# Fitting a nanobody to a charged site on a four-helix bundle

This site poses a problem of mixed chemistry. Acidic and basic side chains crowd together near the target's N-terminus, beside a helical surface of leucine and tyrosine. A binder has to cover the nonpolar part while leaving charges of both signs either paired or in water. The target is a four-helix bundle protein from Planctomycetota, and the binder is a nanobody (VHH).

Target sequence: MVKSHEELEVWQKAIDLVDSAYGIAVGLPDQERFGLISQLQRAAVSVPANIAEGAGRDSTKEFLRHLSIARGSLAEVSTFFVIIERRGYASPETLNAARALLDQVGRLLSGLQRYLRKKLDKA

Starting nanobody: DVQLVESGGGLVQPGGSLRLSCAASGFTLRSYATGWFRQAPGKEREFIGAISPGRGSTYYADSEQGRFTISRDNSKNTLYLQMNSLRPEDTAVYYCAKIPFIIDDEVEPEQVGYWGQGTLVTVSS

All structures and binding outcomes here are computer predictions, and none has been measured. Numbering is sequential along each chain and follows no antibody scheme. Each round edits the nanobody and is compared with the parent sequence, the best design up to that point.

## Round 1: Asp105→Tyr

Asp105→Tyr, in CDR3, is predicted to weaken binding greatly. The aspartate forms a salt bridge with target Lys3, whereas the tyrosine variant has no reliable placement on the target. Trading a compact charge partner for a bulky neutral ring is a plausible cause.

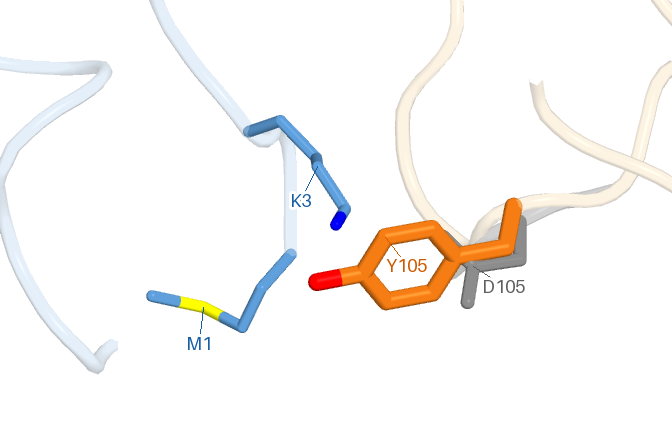
Asp105→Tyr near target Met1 and Lys3, with the old side chain in gray, the new one in orange and target residues in blue. In every panel, a dashed line is a polar contact in that particular model; the text goes by what most predictions agree on, which may be fewer bonds.

## Round 2: Ser57→Arg

Ser57→Arg, in CDR2, comes out ahead in the prediction. The serine has no lasting contact, while the longer arginine lies against target Lys3, and binder Ile103 gains contact with target Met1. Arginine and lysine are both positive, so the benefit may come from reach and packing. Arg57 joins the parent sequence.

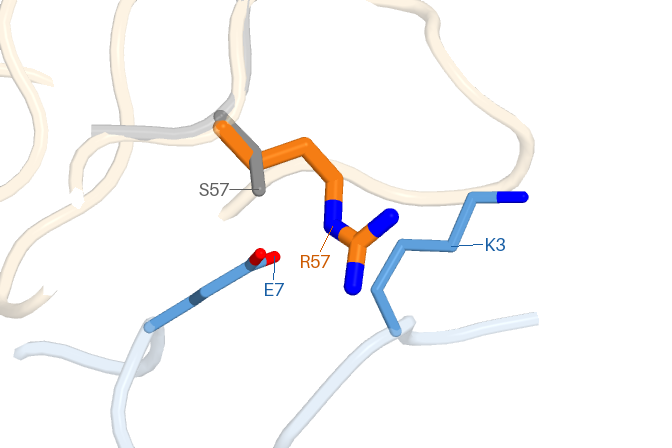
Ser57→Arg with target Lys3 and Glu7.

## Round 3: Ile102→Val

With Ile102→Val in CDR3, predicted binding is weaker. Isoleucine grazes target Met1, Val2 and Glu7, and valine, a carbon smaller, no longer reaches Glu7. Target Lys3 also loses its packing with binder Tyr59 and its salt bridge with binder Asp105, and sits near the like charge of binder Arg57. Ile102 may help position its neighbors.

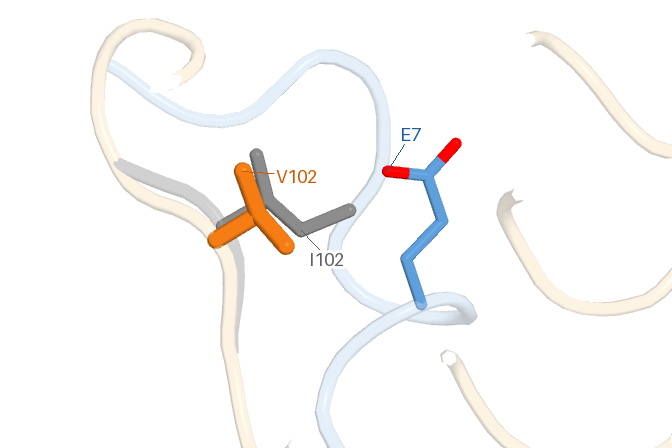
Ile102→Val with target Glu7.

## Round 4: Tyr32→Lys + Glu108→Ala

Tyr32→Lys in CDR1 + Glu108→Ala in CDR3 leaves predicted binding about level, and neither edit is kept. Tyr32 rests against target Glu9, Gln12 and Lys13; the lysine stays against Glu9 and hydrogen-bonds to Gln12. Glu108 meets target Tyr115 and pairs with target Lys118, while alanine only brushes Tyr115. Binder Ile103 also leaves target Met1. The edits may each be tolerated, or their effects may cancel.

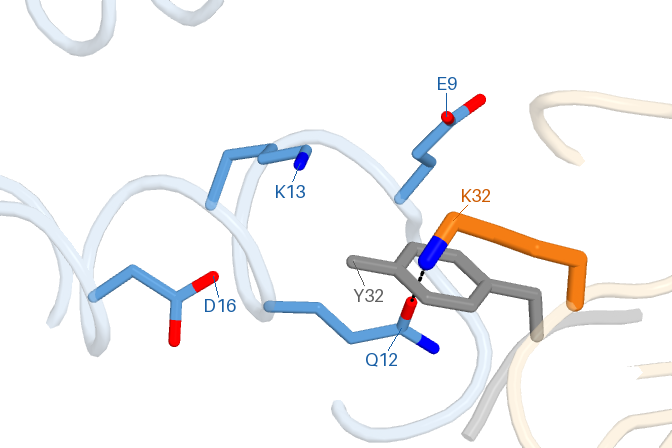
Tyr32→Lys with target Glu9, Gln12, Lys13 and Asp16.

## Round 5: Ile103→Leu

Ile103→Leu, in CDR3, comes out behind in the prediction. Isoleucine covers target Met1, Tyr115 and Lys119, while leucine covers Val2 and Tyr115. Binder Asp104 gains a hydrogen bond to target Tyr115, but binder Ser52 and Tyr59 lose contacts in the target's Lys3 and Glu7 patch. Since the side chains are isomers, the position of the branch probably matters.

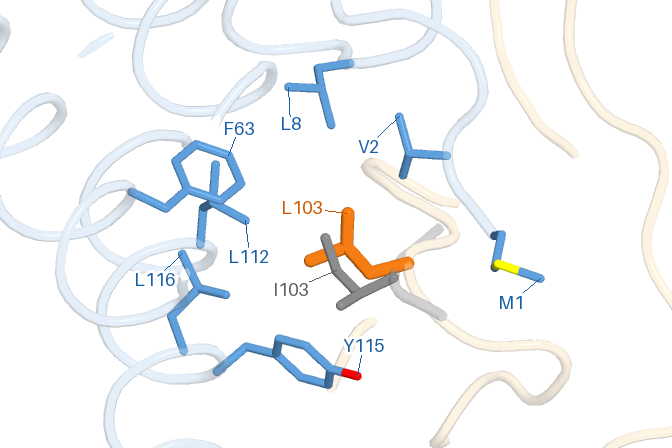
Ile103→Leu among target residues including Met1, Val2 and Tyr115.

## Round 6: Arg57→Lys

Predicted binding is weaker with Arg57→Lys in CDR2. Arginine's packing against target Lys3 dwindles to a glancing contact. The charge is unchanged, which suggests that arginine's length and flat guanidinium group supply something that both lysine and serine lack.

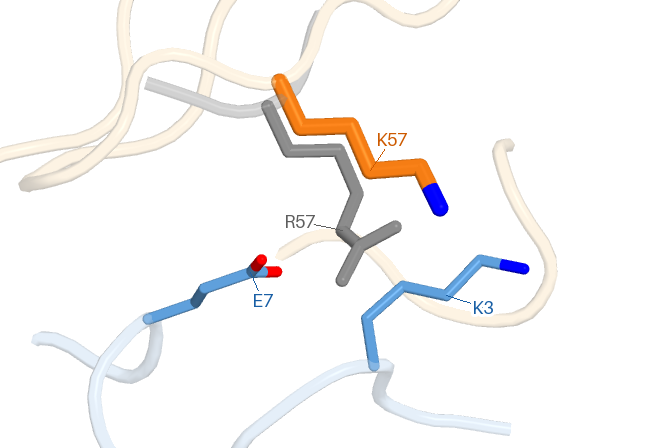
Arg57→Lys with target Lys3 and Glu7.

## Round 7: Ser31→Gly + Ser52→Asp

Ser31→Gly in CDR1 + Ser52→Asp in CDR2 is predicted to weaken binding. Glycine preserves the backbone hydrogen bond to target Gln12. Where Ser52 rests against target Glu7, however, aspartate sets one negative charge beside another. Binder Tyr59 loses its hydrogen bond to that glutamate, binder Ile103 leaves target Lys119, and the charge of binder Arg57 nears target Lys3. Repulsion is a likely explanation, though a cost from glycine cannot be excluded.

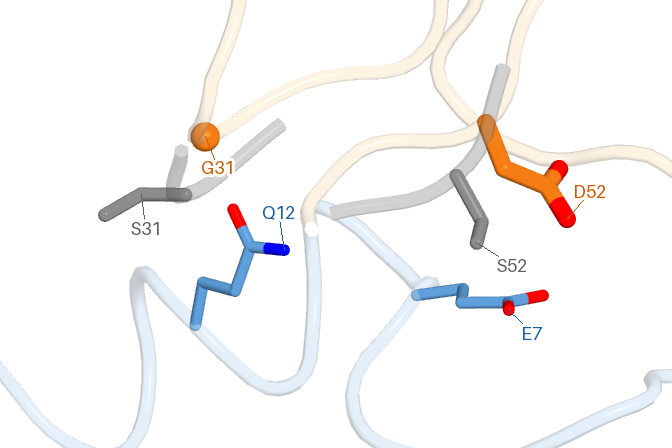
Ser31→Gly + Ser52→Asp with target Glu7 and Gln12.

## Round 8: Ser52→Gly

Ser52→Gly makes little difference to predicted binding, so the parent sequence keeps its serine. Contact with target Glu7 disappears along with the side chain, suggesting that this piece of CDR2 packing contributes little.

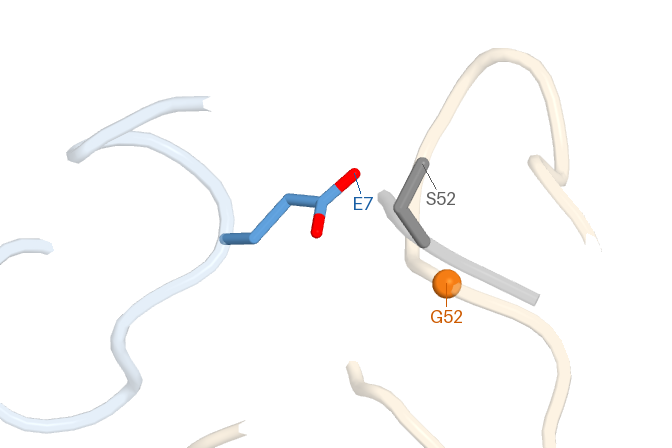
Ser52→Gly with target Glu7.

## Round 9: Ala33→Val

Ala33→Val, in CDR1, is predicted to strengthen binding. Alanine scarcely reaches target Glu7, whereas valine settles against it. Glutamate has a hydrocarbon stem beneath its charged tip, and the added methyl groups probably fill space beside it without introducing a charge. Val33 is carried forward.

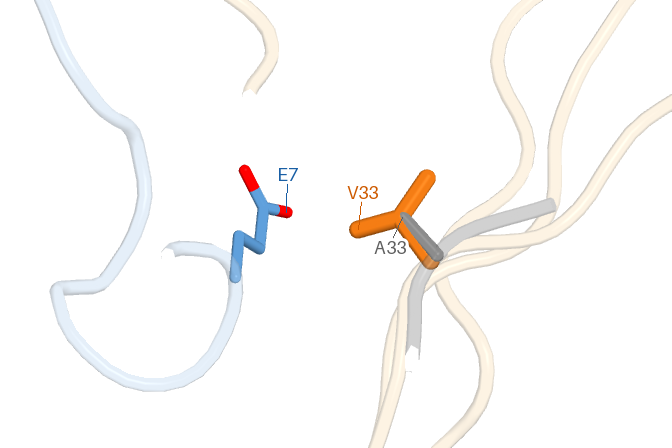
Ala33→Val with target Glu7.

## Round 10: Asp104→Ile

Asp104→Ile, in CDR3, comes out far behind in the prediction. The aspartate hydrogen-bonds to the backbone of target Met1 through both its backbone and its side chain, and forms a salt bridge with target Lys119. It thus links the two ends of the target chain. Isoleucine's side chain can make neither polar interaction, which may be why the variant cannot be placed with confidence.

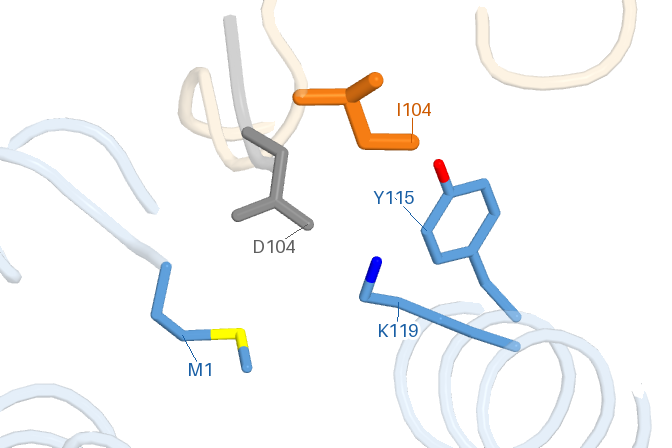
Asp104→Ile laid onto the earlier design's pose, with target Met1, Tyr115 and Lys119.

## Round 11: Ser31→Leu + Phe101→Val

With Ser31→Leu in CDR1 + Phe101→Val in CDR3, predicted binding is weaker. The backbone bond from position 31 to target Gln12 survives. Valine retains phenylalanine's contacts with target Leu112 and Tyr115 and adds target Leu8, while binder Gln111 gains contact with the same tyrosine. These contacts do not explain the loss, and neither edit can be singled out.

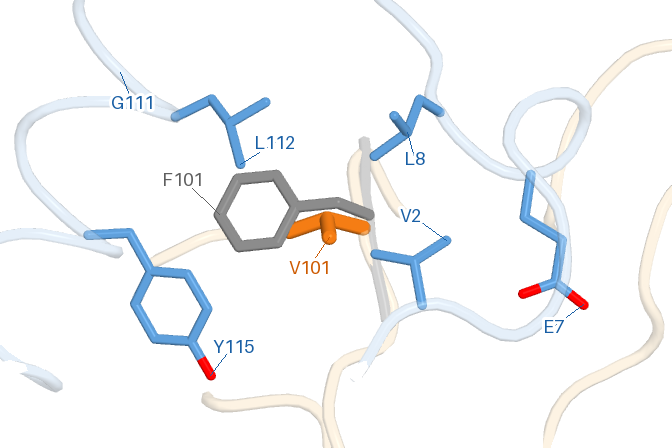
Phe101→Val among target residues including Leu8, Leu112 and Tyr115.

## Round 12: Asp104→Met

Asp104→Met, in CDR3, makes predicted binding much weaker. The bonds to target Met1 and Lys119 vanish, and methionine finds no stable partner. The binder shifts, and its Ile103 loses contact with target Lys119. A flexible nonpolar side chain fares poorly here, as the branched one does, pointing to a need for the carboxylate.

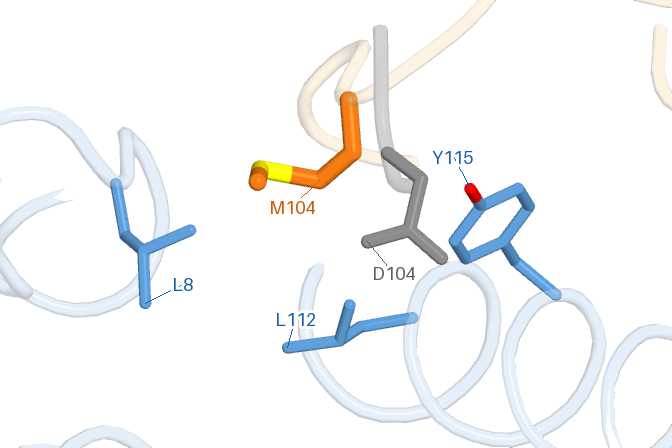
Asp104→Met with the old binder laid onto the new pose, beside target Leu8, Leu112 and Tyr115.

## Round 13: Asp105→Ile

Asp105→Ile, in CDR3, is predicted to weaken binding sharply. In this parent sequence the aspartate only skims target Lys3, and isoleucine makes no consistent contact. Neighboring binder Asp104 loses its hydrogen bonds to target Met1, although CDR3 gains contacts with target Leu112 and Tyr115. Taken with the tyrosine variant, this suggests that Asp105 helps hold the loop at the target's N-terminus, even when its own contact is light.

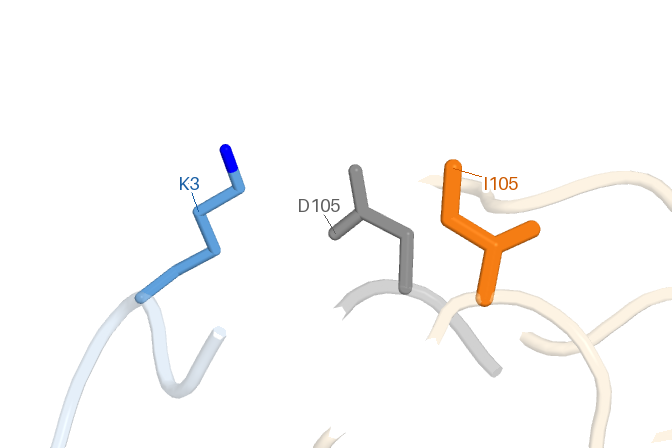
Asp105→Ile with target Lys3.

## Round 14: Thr58→Leu + Glu108→Asp

Predicted binding is stronger with Thr58→Leu in CDR2 + Glu108→Asp in CDR3. Neither residue at position 58 engages the target steadily. Glu108 has no persistent contact in this parent sequence either, but the shorter aspartate lies against target Tyr115, joined by binder Gln111. That packing may explain the gain, though an indirect effect of leucine remains possible. Both edits are kept.

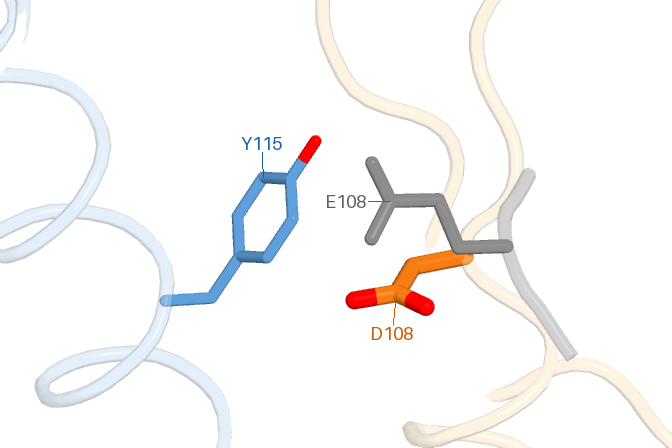
Glu108→Asp with target Tyr115.

## Round 15: Ile102→Gln

Ile102→Gln, in CDR3, falls far behind in the prediction. Isoleucine makes only light contact with target Met1 and Val2, yet the glutamine variant has no dependable binding arrangement. Together with the valine result, this suggests that nonpolar bulk here supports the loop's shape.

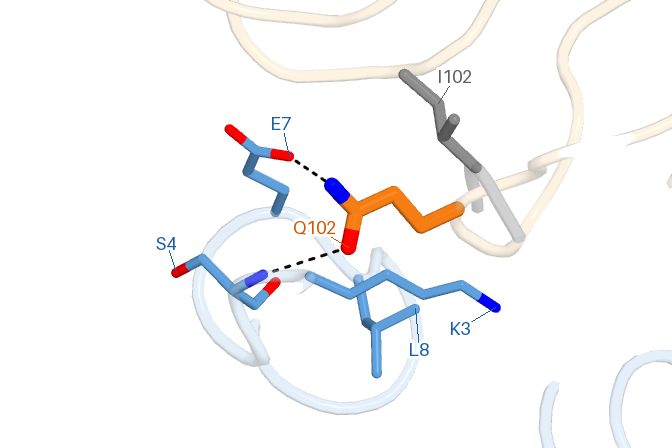
Ile102→Gln with target Lys3, Ser4, Glu7 and Leu8.

## Round 16: Pro53→Ser

Pro53→Ser, in CDR2, is predicted to weaken binding. Proline's packing against target Glu7 gives way to a hydrogen bond with the backbone of target Glu6. Binder Ser52 gains a hydrogen bond to target Glu7, while binder Ile103 loses contact with target Leu116. The new bonds, which must compete with water, may not repay the loss of proline's packing and rigidity.

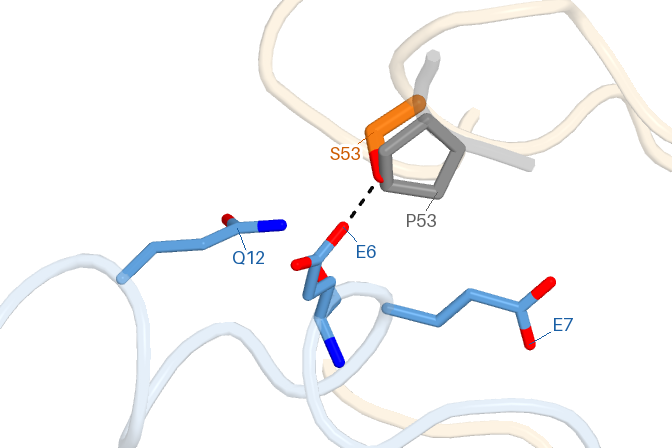
Pro53→Ser with target Glu6, Glu7 and Gln12.

## Ala33→Val + Ser57→Arg + Thr58→Leu + Glu108→Asp

The design from round 14 ranks highest overall, and its predicted binding is much stronger than that of the starting nanobody. Its interface is modelled with confidence and includes a salt bridge between binder Arg57 and target Glu7.

Final nanobody: DVQLVESGGGLVQPGGSLRLSCAASGFTLRSYVTGWFRQAPGKEREFIGAISPGRGRLYYADSEQGRFTISRDNSKNTLYLQMNSLRPEDTAVYYCAKIPFIIDDEVDPEQVGYWGQGTLVTVSS

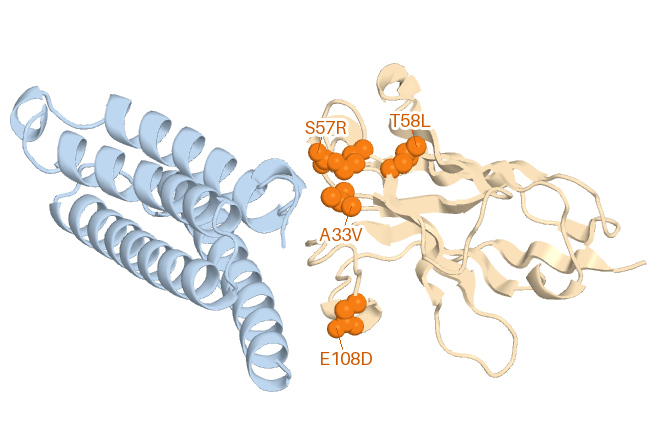
The whole final complex, with the target in pale blue, the binder in pale orange and side chains that differ from the start as orange spheres.

## What this target wants from a binder

The predictions favor a CDR3 with aspartates at 104 and 105, facing target Met1, Lys3 and Lys119. They also favor isoleucine at 102, apparently for loop support, and at 103, against target Tyr115, Leu116 and Lys119. Binder Phe101, Asp108 and Gln111 complete the packing around target Tyr115, though their separate contributions are unresolved. Binder Lys98 and the backbone of Pro100 hold target Glu9 and remain untested.

Around target Lys3 and Glu7, the preferred binder has compact nonpolar side chains in Val33 and Pro53, a long arginine at 57, and a small neutral residue at 52, with Tyr59 adding packing and a hydrogen bond.

The predictions argue most strongly against hydrophobic replacements for binder Asp104 or Asp105 and against polar glutamine at 102. An acid beside target Glu7 is probably best avoided too. Even conservative swaps deserve caution, since valine at 102, leucine at 103 and lysine at 57 each weaken predicted binding.